Side-chain chemistry at a minibinder interface with a Flavobacteriaceae monooxygenase

The site on this antibiotic biosynthesis monooxygenase from Flavobacteriaceae posed a problem of mixed chemistry. Along a helix and the adjoining strand and loops, nonpolar side chains lay beside lysines and acidic residues, so a binder had to cover greasy surface while accommodating charges of both signs.

The target sequence was: MGLSNCETNKENELLDRISKLENEGQLVVQIAELVIDPNKLEAYTVLLQEGIKASVEIEPGVLSLYAMADKEQPNKITVVEIYAGMAAYESHITSPHFLKYKNGTLAMVESLVLTRTIPIIFAAKSN

The starting design, an 86-residue minibinder, was: MSEEKVRRVVEILKRKGSEDVVDEVLEIMKHMSAKEQLELLQAVVSAGYGPGDEEKQRRIYQLARKLDRGEALTEEEIRELVRIFQ

The two are predicted to dock like this:
Amino acid sequence: MGLSNCETNKENELLDRISKLENEGQLVVQIAELVIDPNKLEAYTVLLQEGIKASVEIEPGVLSLYAMADKEQPNKITVVEIYAGMAAYESHITSPHFLKYKNGTLAMVESLVLTRTIPIIFAAKSN
Amino acid sequence: MSEEKVRRVVEILKRKGSEDVVDEVLEIMKHMSAKEQLELLQAVVSAGYGPGDEEKQRRIYQLARKLDRGEALTEEEIRELVRIFQ
Repeated sequence: MGLSNCETNKENELLDRISKLENEGQLVVQIAELVIDPNKLEAYTVLLQEGIKASVEIEPGVLSLYAMADKEQPNKITVVEIYAGMAAYESHITSPHFLKYKNGTLAMVESLVLTRTIPIIFAAKSN
Repeated sequence: MSEEKVRRVVEILKRKGSEDVVDEVLEIMKHMSAKEQLELLQAVVSAGYGPGDEEKQRRIYQLARKLDRGEALTEEEIRELVRIFQ
């Protein structure tokens, strides 16, 4: 009669990778704050979704891209960006799918603010 | 918008660090409508000549929105744009 069914905590592979990279001082964490032309918001959102999906699928160094809109002013968009390092970030901003997004949205963006941050914690439920 | 003009600008931009680059691009762009200038800007960005930092990116967005409103760039704005891509 064992307690062998006591499970080790399920590993969140993304969070473990983020912790290792943070301990090595490599992680790049950035917040993008955008104001989008309200008349072009729907088209912008399609391009943003396509760019984010392609980035996460194609680039192993793009660890996380979470985009969200302000609930009361949905043309105010925040993207939380986590990259494996500066090389990953630099590769991302020169990639074809990022440049397609950038090119397609050039006339839709009213402002962009980028803030490089020092993360305090990344947590997500394991299951 | 002529693919030849876009290709010409991209080739000129490869010669970094020259005031001749600025004058050559200006000569091409000053004969373009605002719509043509926007198409050129989009093509240059697609060819990988992105601005690099936040302030340059913000400026490119401002110029792109001006063009989208139908306002062609001034000579000084074109010079500024070329230097962003250098």

All structures and binding outcomes below were computed, and none was tested by experiment. The binder initially met the target through its third helix (L41, Q42, V45, S46) and its fourth (E54, Q57, Y61, A64, R65, D68). Each variant was made from, and compared with, the best design so far, termed the template.

In silico, E54I with D68S lowered affinity sharply. Binder E54 had rested against target V113 and L114, while D68 had formed a salt bridge with target K40 and touched A107. The variant could not be placed reliably on the target. Serine cannot supply that charge pairing, although either mutation could have been responsible.

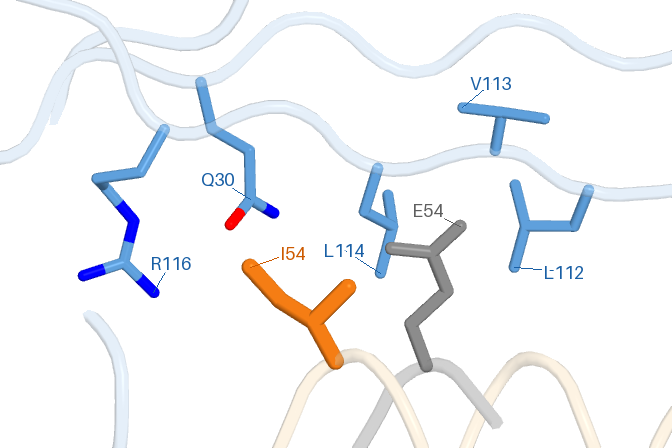
E54I near target V113 and L114, with the old side chain in gray, the new in orange and target residues in blue. Dashes in these pictures mark polar contacts in a single prediction; the text counts only contacts that most of the models share.

Versus the template, E54I with A64Y was probably a much weaker binder. No dependable binding mode emerged. Binder A64 had lain against target L106, where a tyrosine ring may have lacked room, but E54I was also present.

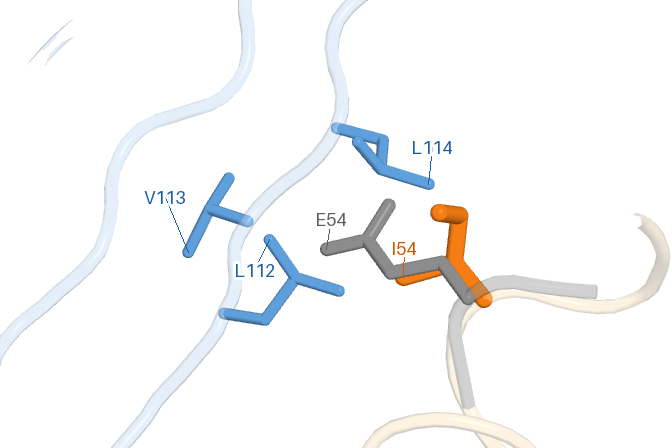
E54I beside target L112, V113 and L114, with the variant laid onto the earlier pose.

The interface of S46R with D68E was likely worse than the template's. Binder S46 had hydrogen-bonded to target N103, and D68 had paired with target K40. Both replacements were longer and may have fitted poorly despite the retained acid, though the docking was too uncertain to tell.

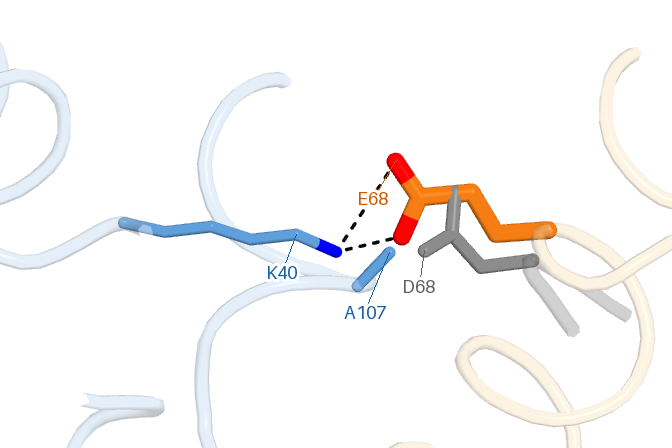
D68E with target K40 and A107.

Under Q57S with I60T, the interaction was predicted to be essentially unaffected. Binder position 57 lost its hydrogen bond to target K102 and now only grazed it, while position 60 remained at the margin of target L106. Binder R65 gained a salt bridge to target D37 but approached the like-charged K40, so gains and losses may have cancelled. The template was retained.

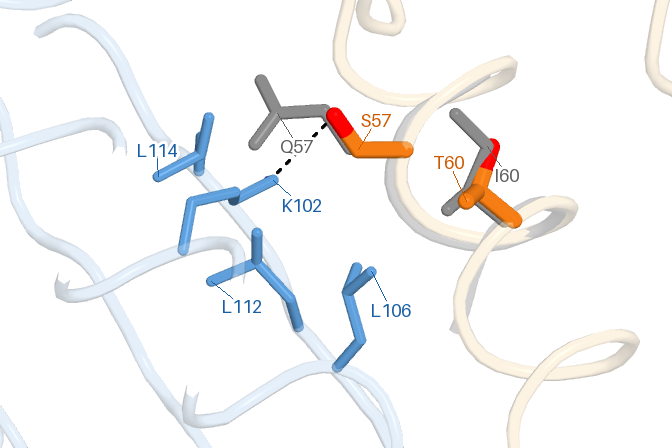
Q57S and I60T with target K102, L106, L112 and L114.

In terms of predicted binding, L41T with Y61M was a large step backward. Binder L41 had covered target L106, and Y61 had spanned target K102, L106, V109 and L112, hydrogen-bonding to the lysine. The variant had no credible pose, plausibly because a small polar residue and a flexible chain covered this nonpolar patch poorly.

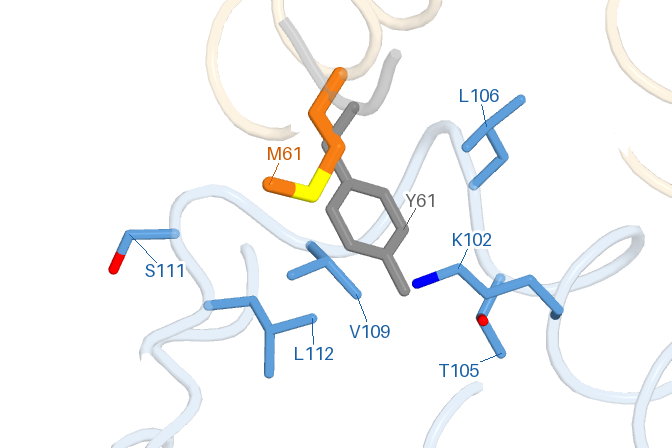
Y61M among target K102, L106, V109 and L112.

Q57E with Y61F was judged a probable large gain in binding. Binder E57 replaced a neutral hydrogen bond to target K102 with a salt bridge. F61, lacking the hydroxyl, released K102 but kept its ring against target L106, V109 and L112 and added S111. Binder Q42 also gained a hydrogen bond to the backbone of target N103, which V45 ceased to touch. The pair appeared to divide the work, with an acid for the lysine and a plain ring for the nonpolar patch, although neither was tested alone. This variant became the template.

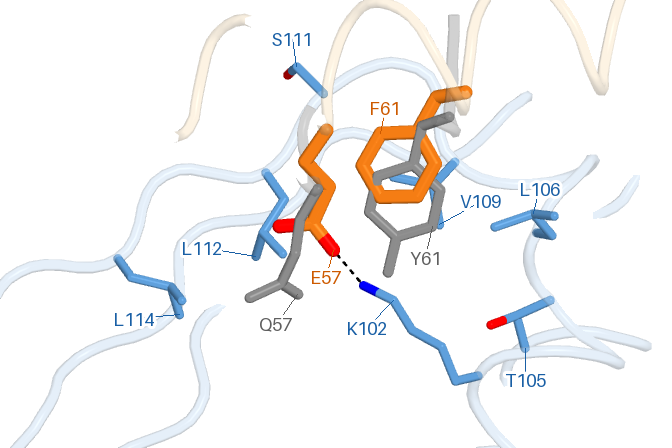
Y61F and Q57E with target K102, L106, V109, S111 and L112.

By calculation, E54R with D68Y greatly reduced affinity. Binder E54 had touched target V113, and D68 had still paired with target K40. No trustworthy complex was obtained. Removing two acids and adding an arginine may have been unsuitable near the target's lysines.

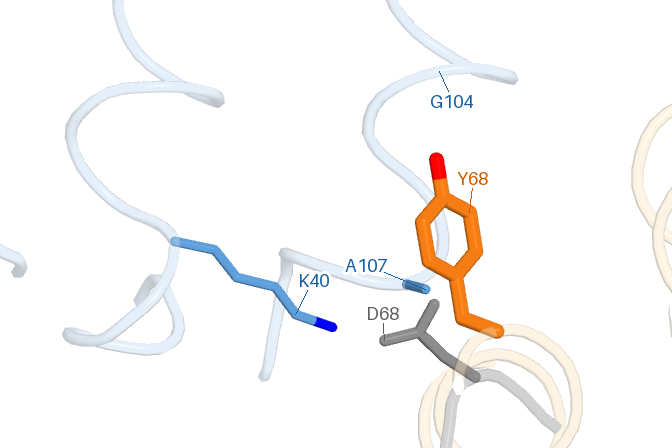
D68Y with target K40, G104 and A107.

Relative to the template, the variant carrying E57R, I60T and R65S probably bound far more weakly. Its position on the target was unresolved. Arginine put a positive charge where binder E57 had paired with target K102, and serine shortened R65, which had reached target A107, E110 and the V109 backbone. I60T, beside target L106, had been tolerated in an earlier variant, making the other two mutations the likelier causes.

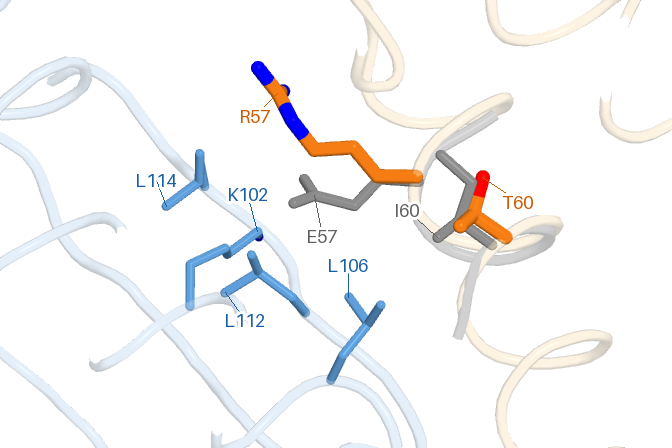
E57R and I60T near target K102 and L106, with the variant laid onto the earlier pose.

With I60Y and A64V, the interface was likely much poorer. Binder I60 and A64 had both met target L106, and A64 also touched A107. The variant found no convincing fit, suggesting that added bulk at one or both positions crowded the target helix.

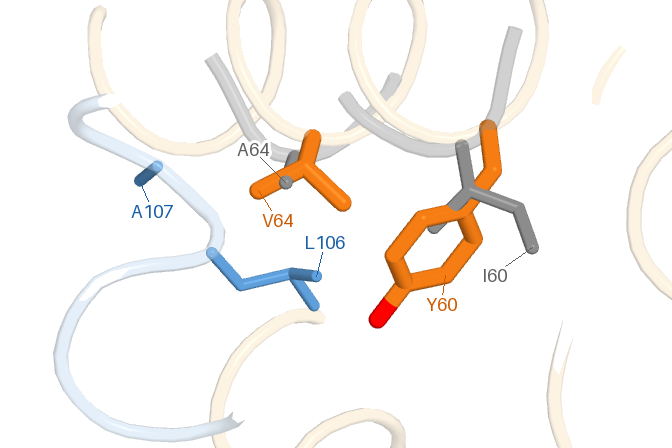
A64V and I60Y beside target L106 and A107, with the variant laid onto the earlier pose.

Under F61L with D68Y, association was expected to be strongly disfavoured. The variant gave up both the binder's ring over target L106, V109, S111 and L112 and its salt bridge to target K40. With no reliable structure, the two losses could not be separated.

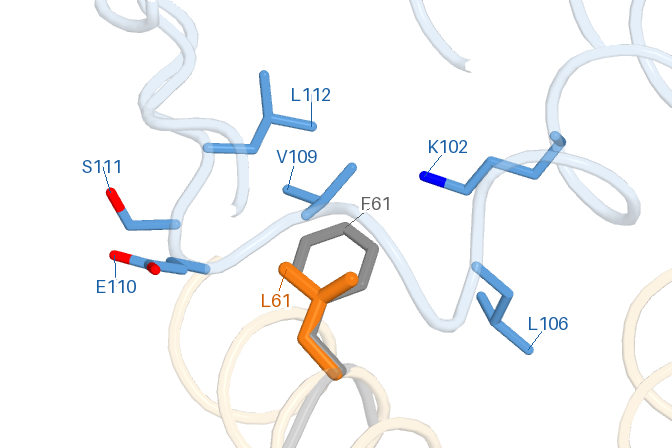
F61L near target L106, V109, S111 and L112, with the variant laid onto the earlier pose.

For modelled binding, V10L with Q42K and S46G was an improvement. Binder K42 still lay against target N103 but lacked the glutamine's hydrogen bonds, and G46 lost the serine's bond to N103, only brushing it and L99. Binder V45 gained contact with target L106, while position 10, in the first helix, stayed off the interface. The smaller residue at 46 may have let the helices settle closer, though the contacts did not clearly explain the gain. All three mutations entered the template.

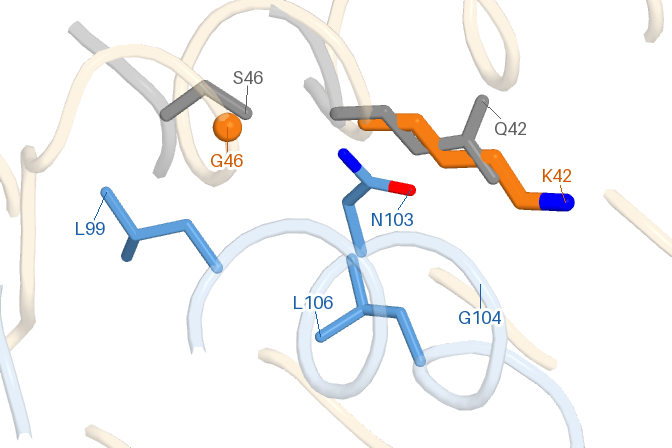
Q42K and S46G with target L99, N103, G104 and L106.

G48I with F61Y and R65K was assessed as probably a far worse binder. Binder loop residue 48 lost its faint contact with target L99. Y61 kept the nonpolar contacts and restored the hydrogen bond to target K102. K65 paired with target D37 and still touched A107, but left E110 and the V109 backbone. The new polar contacts evidently did not compensate for these changes, which may have included strain from replacing a loop glycine.

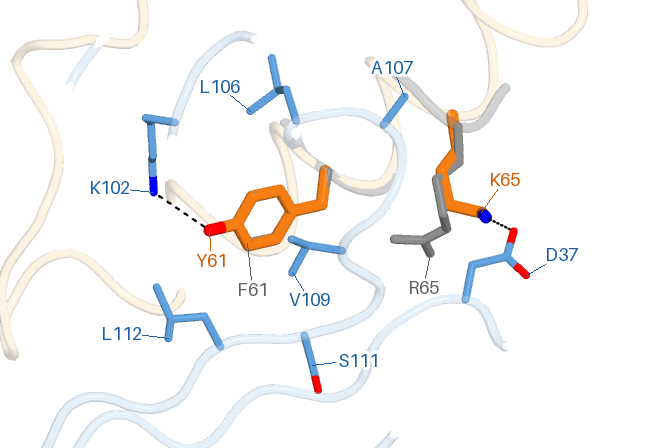
F61Y and R65K with target D37, K102, L106, A107 and V109.

In the models, L41Q with G46L and F61L cut affinity severely. No well-defined complex remained. Binder L41 and F61 had both covered target L106, which a polar amide and a smaller aliphatic group would probably do less well. Leucine at 46 also added bulk where glycine had skirted target L99 and N103.

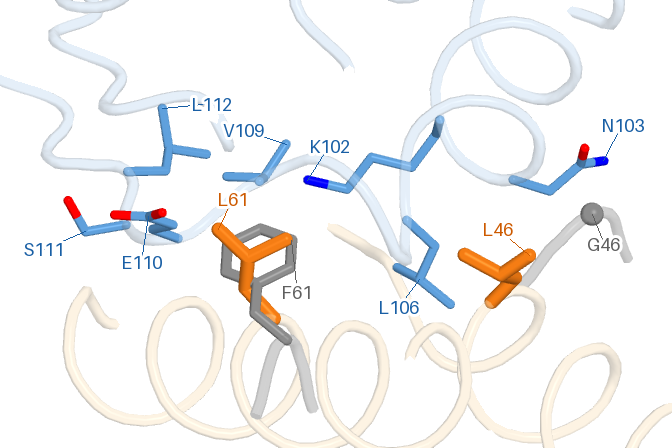
F61L and G46L near target N103, L106 and L112, with the variant laid onto the earlier pose.

Against the template, F61L with R65F was probably much the weaker binder. Its placement was again uncertain. The binder lost its ring at 61, and phenylalanine at 65 could not reproduce the arginine's hydrogen bond to the target V109 backbone. Every F61L variant had fared badly, which suggested a need for the ring, although each carried other mutations.

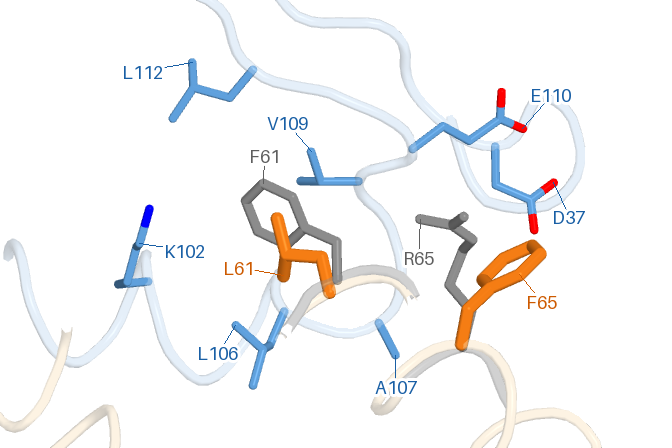
F61L and R65F near target L106, V109 and E110, with the variant laid onto the earlier pose.

The interface formed with V45I, A64Q and R65Q was likely far inferior. The binder adopted a different pose. Its residue 45 moved from target K102, N103 and L106 to P96 and L99, while residues 64 and 65 left the region around target A107 to hydrogen-bond with the T94 backbone and S91, respectively. Larger side chains at 45 and 64 may have been incompatible with the original close fit.

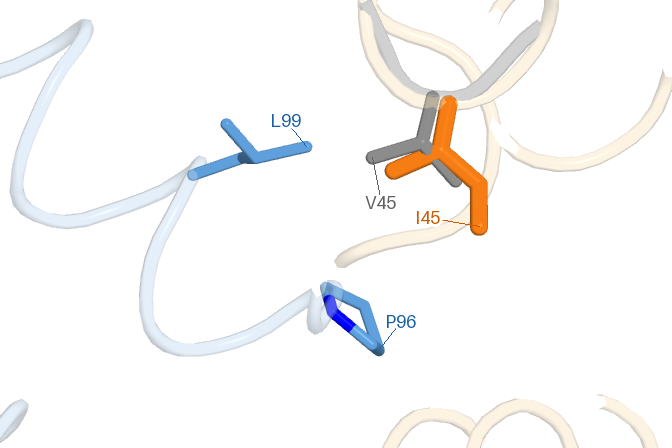
V45I with target P96 and L99, with the old binder laid onto the new pose.

Under K5L with I60L, the interaction was predicted to be favoured. Binder L60 lay against target L106 as isoleucine had, position 5 in the first helix made no lasting target contact, and binder E54 lost its contact with target V113. These contacts did not account for the gain, though leucine's greater helix propensity than isoleucine may have helped. Both mutations were carried into the template.

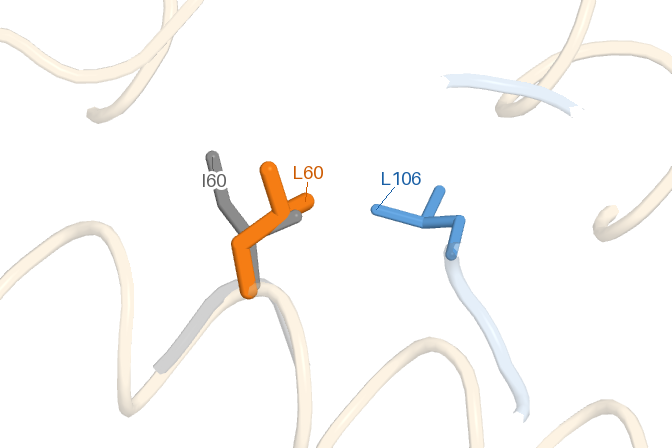
I60L against target L106.

As for computed binding, E57D with D68P was a major setback. Both binder positions had formed salt bridges, to target K102 and K40 respectively, and the variant gave no reliable pose. Aspartate may have been too short to reach K102, while proline removed the other charge and could have distorted the fourth helix.

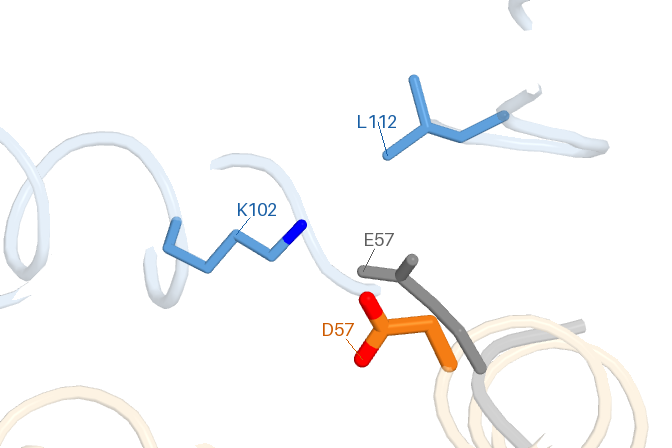
E57D near target K102 and L112, with the variant laid onto the earlier pose.

The best design overall therefore carried K5L, V10L, Q42K, S46G, Q57E, I60L and Y61F. It had a confidently modelled interface and was predicted to bind far better than the starting design.

Its sequence was: MSEELVRRVLEILKRKGSEDVVDEVLEIMKHMSAKEQLELLKAVVGAGYGPGDEEKERRLFQLARKLDRGEALTEEEIRELVRIFQ

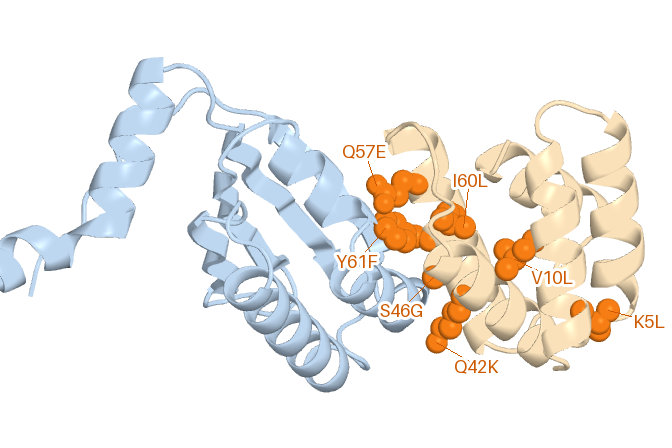
The final complex, with the target in pale blue, the binder in pale orange and side chains that differ from the start as orange spheres.

Taken together, the predictions favoured a nonpolar cluster around target L106, made of binder L41, V45, L60, F61 and a small A64, with the phenylalanine extending to target V109, S111 and L112. Complementary charges bordered it: binder E57 paired with target K102, D68 with K40 and, in the final model, R65 with E110. Near target N103, binder K42 and G46 were acceptable without the original hydrogen bonds. The predictions argued against losing the ring at 61, adding bulk at 46 or 64, making 41 polar, reversing the charge at 57 or replacing D68. Substitutions at 54 and 65 also appeared only in poorer variants. Because mutations always came in groups, these preferences remained inferences about individual positions.